# Varying an antibody against a Listeria LysM protein

Our starting design is an antibody Fv, and the prediction finds no settled place for it on its target, a LysM domain-containing protein from Listeria.

Target: MAEKAKKKEDEQVVAATEIKHIAKAGEKLSKIATDNNVTIGHLIALNELSTMVLEEGQVVYIQK

Starting design: VH: QVQLVQSGAEVKKPGSSVKVSCKASGGTFTDYTYHWVRQAPGQGLEWIGRIFPIYGITSYNQKFKGRATITADKSTSTAYMELSSLRSEDTAVYYCARRDLGSLTSFDYWGQGTLVTVSS VL: QIQLTQSPSSLSASVGDRVTITCSASSSVINIYWYQQKPGKAPKAWIYNASNLASGVPSRFSGSGSGTDYTLTISSLQPEDFATYYCQQSRNNPSTFGGGTKVEIK

Folding the sequences together gives this model.
Amino acid sequence: MAEKAKKKEDEQVVAATEIKHIAKAGEKLSKIATDNNVTIGHLIALNELSTMVLEEGQVVYIQK
Amino acid sequence: QVQLVQSGAEVKKPGSSVKVSCKASGGTFTDYTYHWVRQAPGQGLEWIGRIFPIYGITSYNQKFKGRATITADKSTSTAYMELSSLRSEDTAVYYCARRDLGSLTSFDYWGQGTLVTVSS
Amino acid sequence: QIQLTQSPSSLSASVGDRVTITCSASSSVINIYWYQQKPGKAPKAWIYNASNLASGVPSRFSGSGSGTDYTLTISSLQPEDFATYYCQQSRNNPSTFGGGTKVEIK
């Protein structure tokens, strides 16, 4: 009963919850990484960045 | 002086692979991302993918995923692009280009291009 | 994937004419870049971030726009401006280019 309900609940929460950060003017990618306890490399790969400079209002995913 | 020098033209048969090199000089190799862009005869520009050499991270246009492989050798300041399972539609000039990872500028330097011709 | 539609695909104009090239994105973009390409040559950086001229680009060139609609303008066309111009977005993967606008001098 409990195992079946837990497994069913886990299956219904399969999709990862997105965590976003909206970049502020002049905000550094390194600060976002530090504040969220992730690496710069993680943010680069997840967001497919081609530069480390962020624009104000840019969506930076922490988790997808 | 900044320069991106690409390997020479290649003639390939369908189903084979090609690997194009792009040697960077002038500046620090790991301060840039390196992009591959192709141009079929008489056609526009098509982005293939890029590498972030300081982290070894790549990203690809989905159109080429599974066929394109982009690598970099930091010790020789050289980026590479390999395209497998070649078809006649892959006949194009292949360019490497760089972008400063510390700015929002465009691709500031381009290699001279490498003509890859795929014919049976 | 963001598609960039350039218009016109080609144009023919006289020296001294004002030329305007448009680039329309399928959804809003932040960074539009323009490149100039002459036959047999690699593209050259021309305009970055919609409106900033790359180093060495003549002041007769300008760029403007935001959201989905961007323009490149040549205020007084010169013979050396004969080229194909491409717009690019590079924020969203894959990076995409417009189809190009070939500018021919009459």

Every structure and outcome here is computed from a predicted interface, and none is measured. Residues are numbered sequentially along each chain, without an antibody numbering scheme. We build each variant on the running best, initially the starting design, and compare the two.

## Heavy Phe52 to Ile

We begin in CDR-H2 with heavy Phe52 to Ile, which comes out level in the prediction. An aromatic ring becomes a branched hydrophobic side chain, but neither version has a reliable pose. We keep Phe.

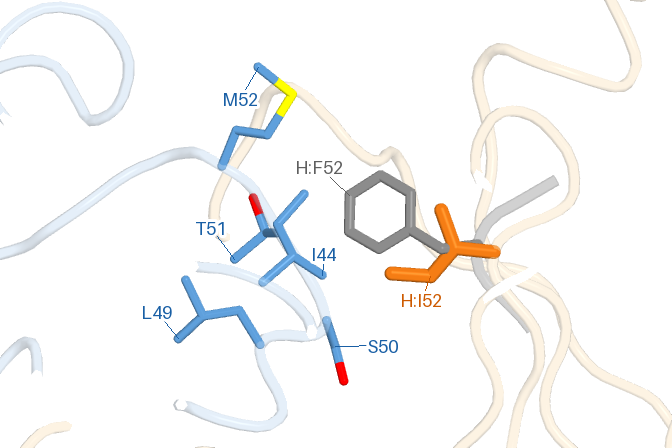
Heavy Phe52 to Ile, with the old side chain gray, the new one orange, and target Ile44 and Leu49 through Met52 blue. Each close-up shows one of several predicted models, with close polar atoms joined by dashes; the text counts only contacts that most of the models share.

## Light Arg91 to Asn

Light Arg91 to Asn, in CDR-L3, also ties with the running best. A positive charge goes, and the antibody's placement remains uncertain. Arg stays.

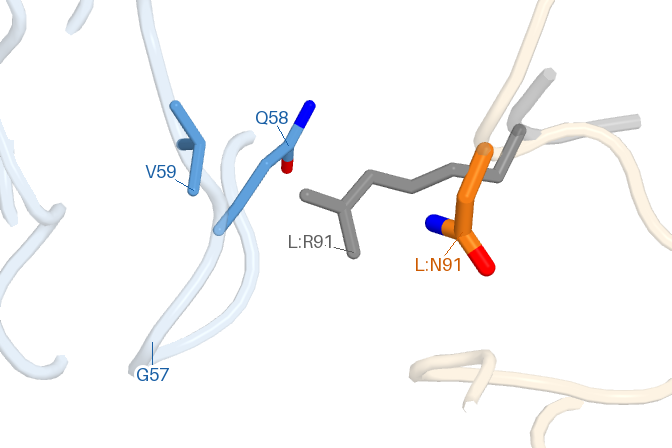
Light Arg91 to Asn, with target Gly57, Gln58 and Val59.

## Light Arg91 to Ile

With light Arg91 to Ile, the variant comes out behind. The side chain is now hydrophobic, but without a dependable pose we cannot trace the loss to a contact.

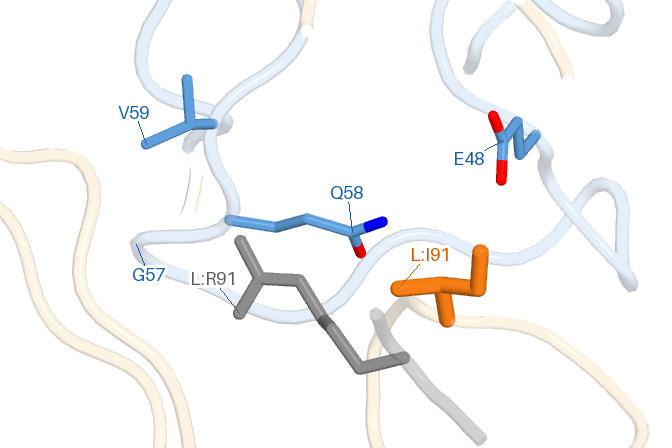
Light Arg91 to Ile, with target Glu48, Gly57, Gln58 and Val59.

## Light Ile30 to Glu and Ser90 to Arg

Pairing light Ile30 to Glu in CDR-L1 with light Ser90 to Arg in CDR-L3 puts the design behind. Both mutations introduce charge, and the pose stays unresolved, so either could be responsible.

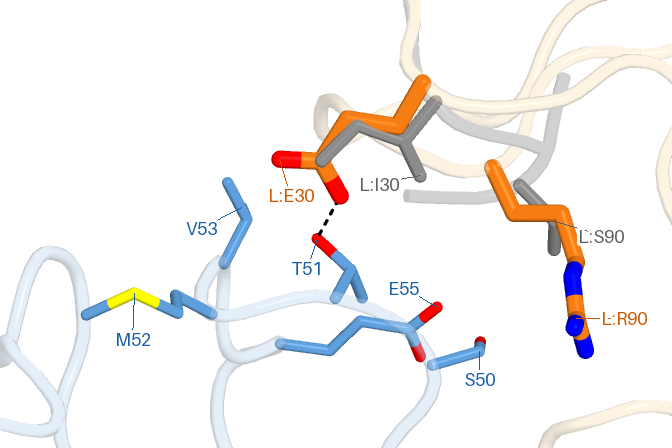
Light Ile30 to Glu and Ser90 to Arg, with the old binder laid onto the new pose by target Ser50 through Val53 and Glu55.

## Heavy Ser59 to Ala

Heavy Ser59 to Ala leaves the prediction about where it was. Removing this CDR-H2 hydroxyl does not settle the antibody, and we retain Ser.

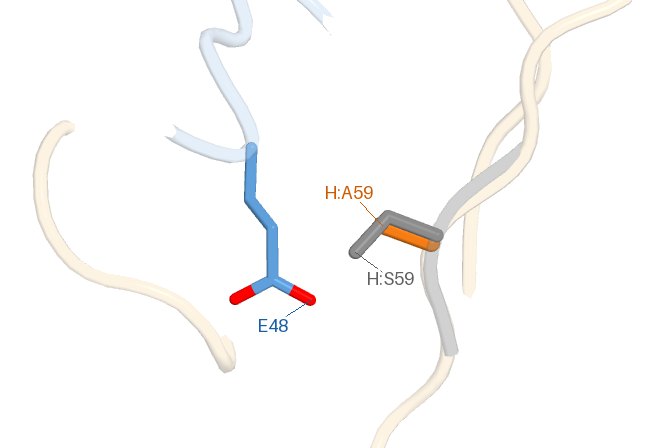
Heavy Ser59 to Ala, with target Glu48.

## Heavy Gly102 to Pro

In CDR-H3, heavy Gly102 to Pro comes out behind. Proline may restrict the loop's backbone unhelpfully, though we have no trustworthy contacts to check that against.

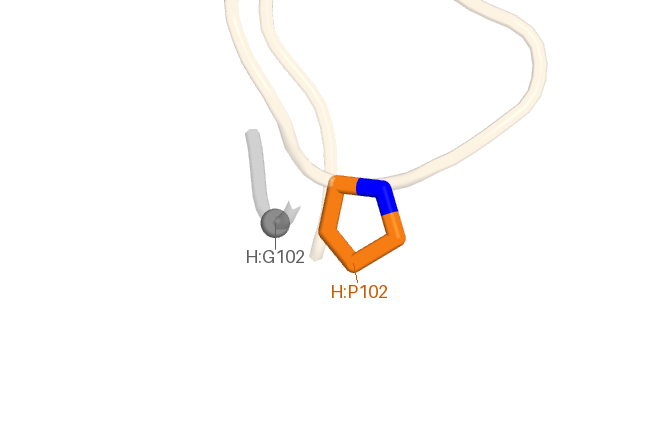
Heavy Gly102 to Pro, with the old binder laid onto the new pose and no target residue close enough to draw.

## Heavy Ser59 to Asn and light Arg91 to Asn

Together, heavy Ser59 to Asn and light Arg91 to Asn fall behind. The light mutation was neutral alone, which points to the heavy mutation or the combination, but the uncertain pose offers no mechanism. The starting design remains the running best.

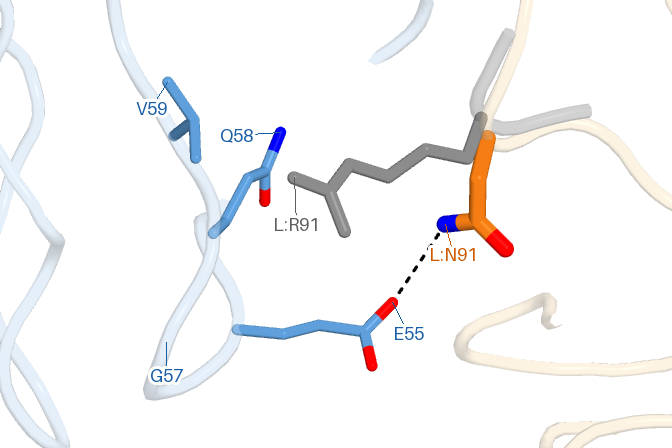
Light Arg91 to Asn, with target Glu55, Gly57, Gln58 and Val59.

## Heavy Phe52 to Thr and light Ile30 to Gly

Heavy Phe52 to Thr with light Ile30 to Gly comes out ahead in the prediction, and we now have a pose to read. Heavy Thr52 grazes target Ile44 and Leu49, while light Gly30 just reaches target Glu55.

Both residues are smaller and make little contact, so the gain may come from clearing room for their neighbors. We cannot divide the credit, and both mutations go forward.

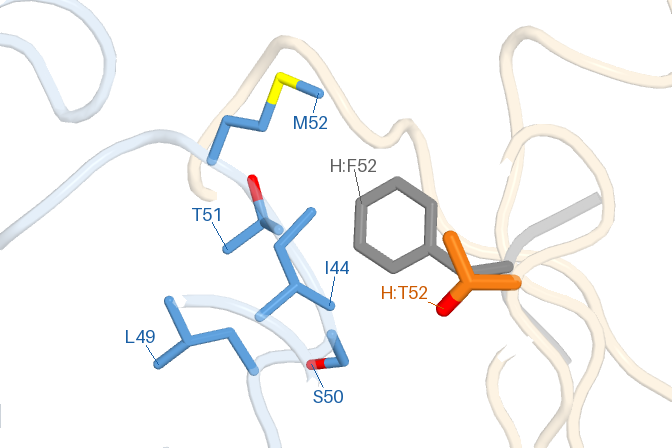
Heavy Phe52 to Thr, with target Ile44 and Leu49 through Met52.

## Heavy Ser59 to Asn

On this new running best, heavy Ser59 to Asn comes out even. Either side chain only brushes target Glu48. Light Asn93 gains a hydrogen bond to that glutamate's backbone, while heavy Arg50 loses its bond to the backbone of target Leu49 and heavy Ile57 stops packing against target Gly41. These changes may roughly cancel, and Ser stays.

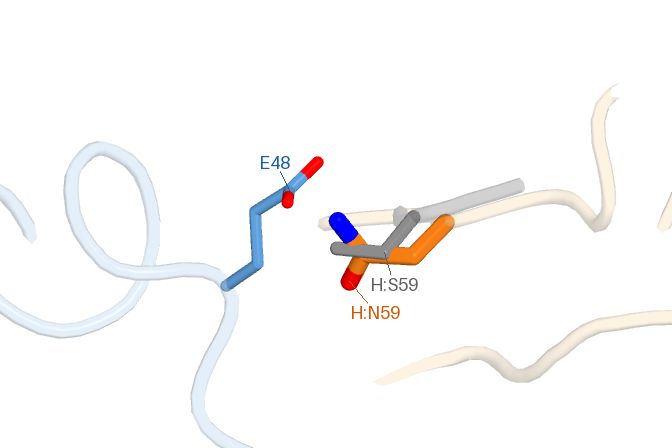
Heavy Ser59 to Asn, with target Glu48.

## Heavy Arg50 to Leu

Heavy Arg50 to Leu, in CDR-H2, moves the design far ahead. The arginine hydrogen-bonds to the backbone of target Glu48 and Leu49 and rests against Leu49 and Ser50; the leucine merely skims these residues. Light Asn93 also loses a hydrogen bond to target Glu48.

In exchange, heavy Ser59 packs against target Glu48, and heavy Arg99 against target Ser50. Burying a long, charged side chain may have cost more than its hydrogen bonds returned, and leucine may let its neighbors sit closer. We carry Leu forward.

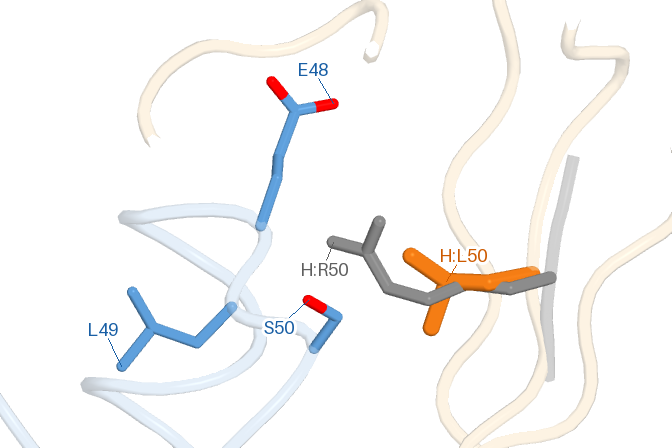
Heavy Arg50 to Leu, with target Glu48, Leu49 and Ser50.

## Heavy Ile57 to Val and Arg99 to Lys

The variant combining heavy Ile57 to Val and heavy Arg99 to Lys lands far behind. In CDR-H2, Ile57 covers Gly41, Ile44 and Ala45 on the target's helix, and the shorter valine misses Ala45. In CDR-H3, Arg99 hydrogen-bonds to target Ser50 and lies against Ser50 and Thr51, whereas lysine meets target Val53 instead.

The pose shifts too. Heavy Thr33 leaves target Ser50 for Met52, and heavy Tyr55 loses target Ile44. New packing by heavy Trp47 and Thr52 apparently fails to compensate. Conservative mutations can rearrange an interface, although we cannot separate these two.

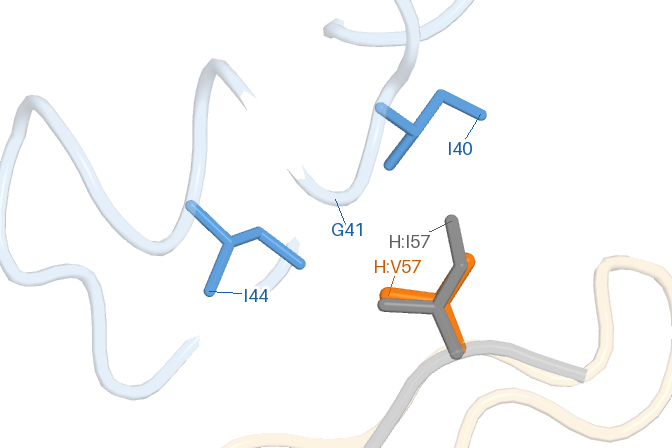
Heavy Ile57 to Val, with the old binder laid onto the new pose by target Ile40, Gly41 and Ile44.

## Light Ser90 to Leu

Light Ser90 to Leu comes out far behind in the prediction. Serine makes only glancing contact with target Ser50, yet with leucine the antibody no longer has a reliable placement. There is probably little room here, which would also fit the earlier loss in the pair containing light Arg90.

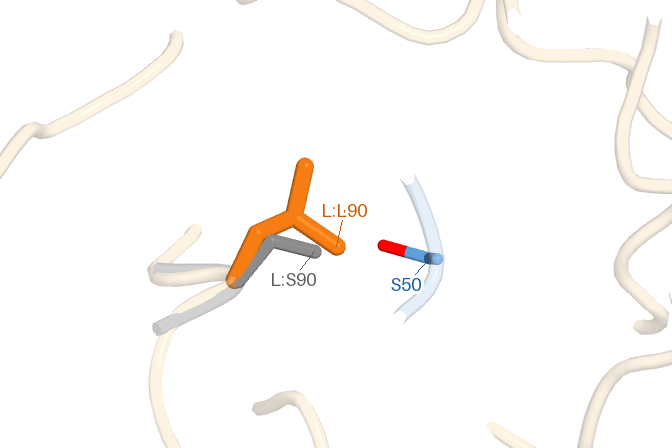
Light Ser90 to Leu, with the variant laid onto the earlier pose by target Ser50.

## Heavy Ser103 to Gln and light Arg91 to Gln

Changing heavy Ser103 to Gln and light Arg91 to Gln leaves us behind the running best. Heavy residue 103 keeps its hydrogen bond to target Thr51, made through its own backbone. Light Arg91 packs against target Glu55 and Gln58 and forms a salt bridge with Glu55, while neutral glutamine hardly reaches either. Losing those contacts is a plausible cause, though the pair does not isolate it.

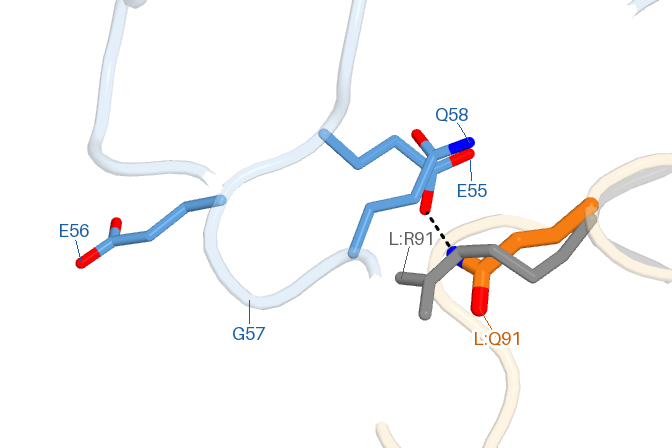
Light Arg91 to Gln, with target Glu55 through Gln58.

## Heavy Gly102 to Tyr

Heavy Gly102 to Tyr comes out ahead. Glycine sits at the fringe of target Thr51 and Val53, whereas tyrosine packs against target Met52. The backbone of light Asn31 also gains a hydrogen bond to target Glu55. Aromatic rings pair well with methionine, which may explain the gain. Tyr joins the running best.

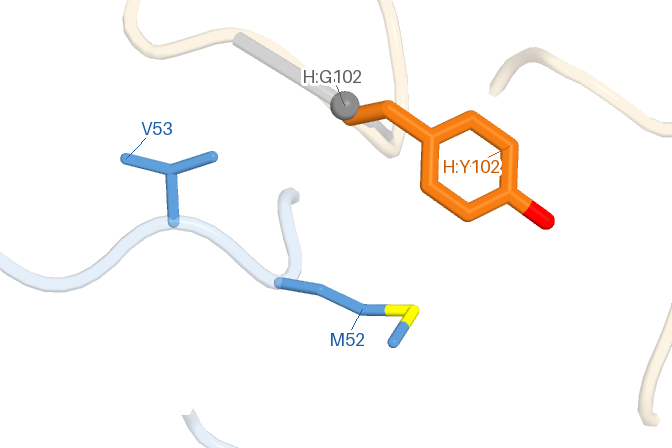
Heavy Gly102 to Tyr, with target Met52 and Val53.

## Heavy Thr33 to Ser

In CDR-H1, heavy Thr33 to Ser drops the design far behind. Serine preserves the hydrogen bond to the backbone of target Ser50 but loses the packing there. Heavy Leu101 also stops packing against target Thr51 and Met52, and light Asn31 loses its backbone bond to target Glu55. Threonine's methyl group seems to support the fit well beyond its own contact.

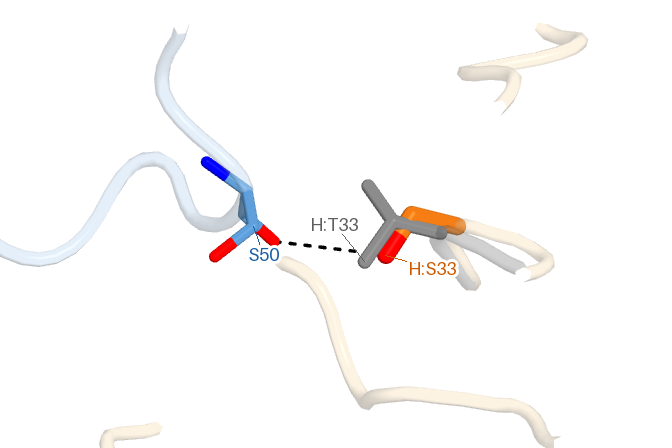
Heavy Thr33 to Ser, with target Ser50.

## Heavy Arg99 to Leu

With heavy Arg99 to Leu, the variant comes out far behind, and its pose becomes uncertain. Leucine's side chain cannot replace arginine's hydrogen bond to target Ser50, and may be too short to lie along Ser50 and Thr51. Alongside the lysine-containing variant, this suggests a need for arginine's particular reach and polar tip.

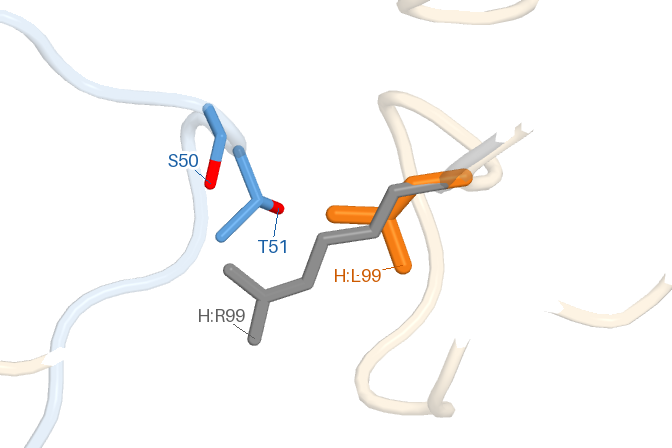
Heavy Arg99 to Leu, with the variant laid onto the earlier pose by target Ser50 and Thr51.

## Heavy Thr52 to Ile and Ile57 to Leu

Heavy Thr52 to Ile plus heavy Ile57 to Leu falls behind in the prediction. Residue 52 still only grazes target Ile44 and Leu49. Leu57 keeps target Ile44 and Ala45 but loses Gly41.

Elsewhere, heavy Arg99 loses its packing against target Ser50, and the backbones of heavy Asp100 and light Asn31 lose their bonds to target Thr51 and Glu55, respectively. Altered branching at heavy 57 may disturb the fit, but either mutation could contribute. We keep neither.

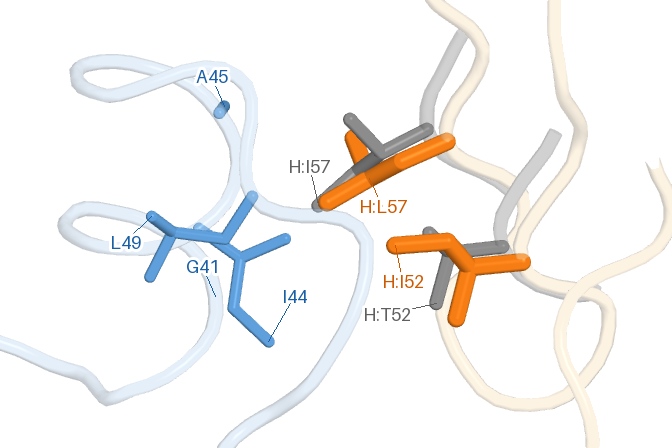
Heavy Ile57 to Leu and Thr52 to Ile, with target Gly41, Ile44, Ala45 and Leu49.

## Heavy Leu50, Thr52 and Tyr102 with light Gly30

The best design overall carries heavy Arg50 to Leu, Phe52 to Thr and Gly102 to Tyr, plus light Ile30 to Gly. It comes out far ahead of the start, with a confidently predicted interface.

Final design: VH: QVQLVQSGAEVKKPGSSVKVSCKASGGTFTDYTYHWVRQAPGQGLEWIGLITPIYGITSYNQKFKGRATITADKSTSTAYMELSSLRSEDTAVYYCARRDLYSLTSFDYWGQGTLVTVSS VL: QIQLTQSPSSLSASVGDRVTITCSASSSVGNIYWYQQKPGKAPKAWIYNASNLASGVPSRFSGSGSGTDYTLTISSLQPEDFATYYCQQSRNNPSTFGGGTKVEIK

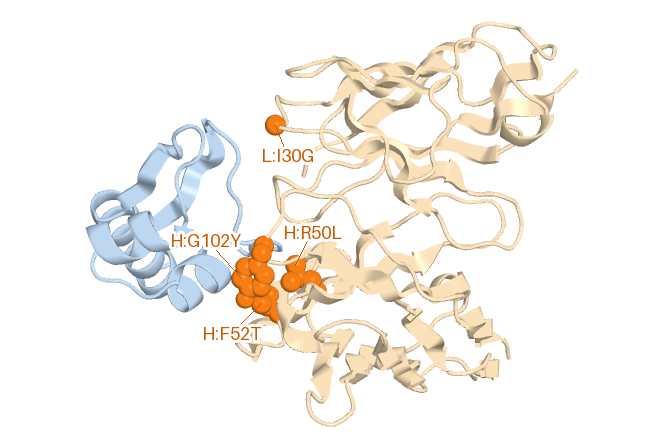
The final complex, with the target pale blue, the binder pale orange and the mutated side chains as orange spheres.

So what does this target want? The predictions favor a close fit around its loop from Ser50 to Met52. Heavy Thr33 and Arg99 combine hydrogen bonding with packing at target Ser50. The backbones of heavy Asp100, Leu101 and Ser103 bond to target Thr51, while heavy Leu101 and an aromatic Tyr102 cover target Met52.

On either side, they favor hydrophobic packing by heavy Tyr55 and Ile57 against the target's helix, and polar partners for target Glu55: light Asn31 and a positively charged light Arg91.

They also favor leucine over arginine at heavy 50, a small residue at light 90, and the compact pair of heavy Thr52 and light Gly30. They disfavor proline at heavy 102, trimming heavy Thr33 and replacing heavy Arg99, and paired variants suggest caution with even similar substitutes for heavy Ile57.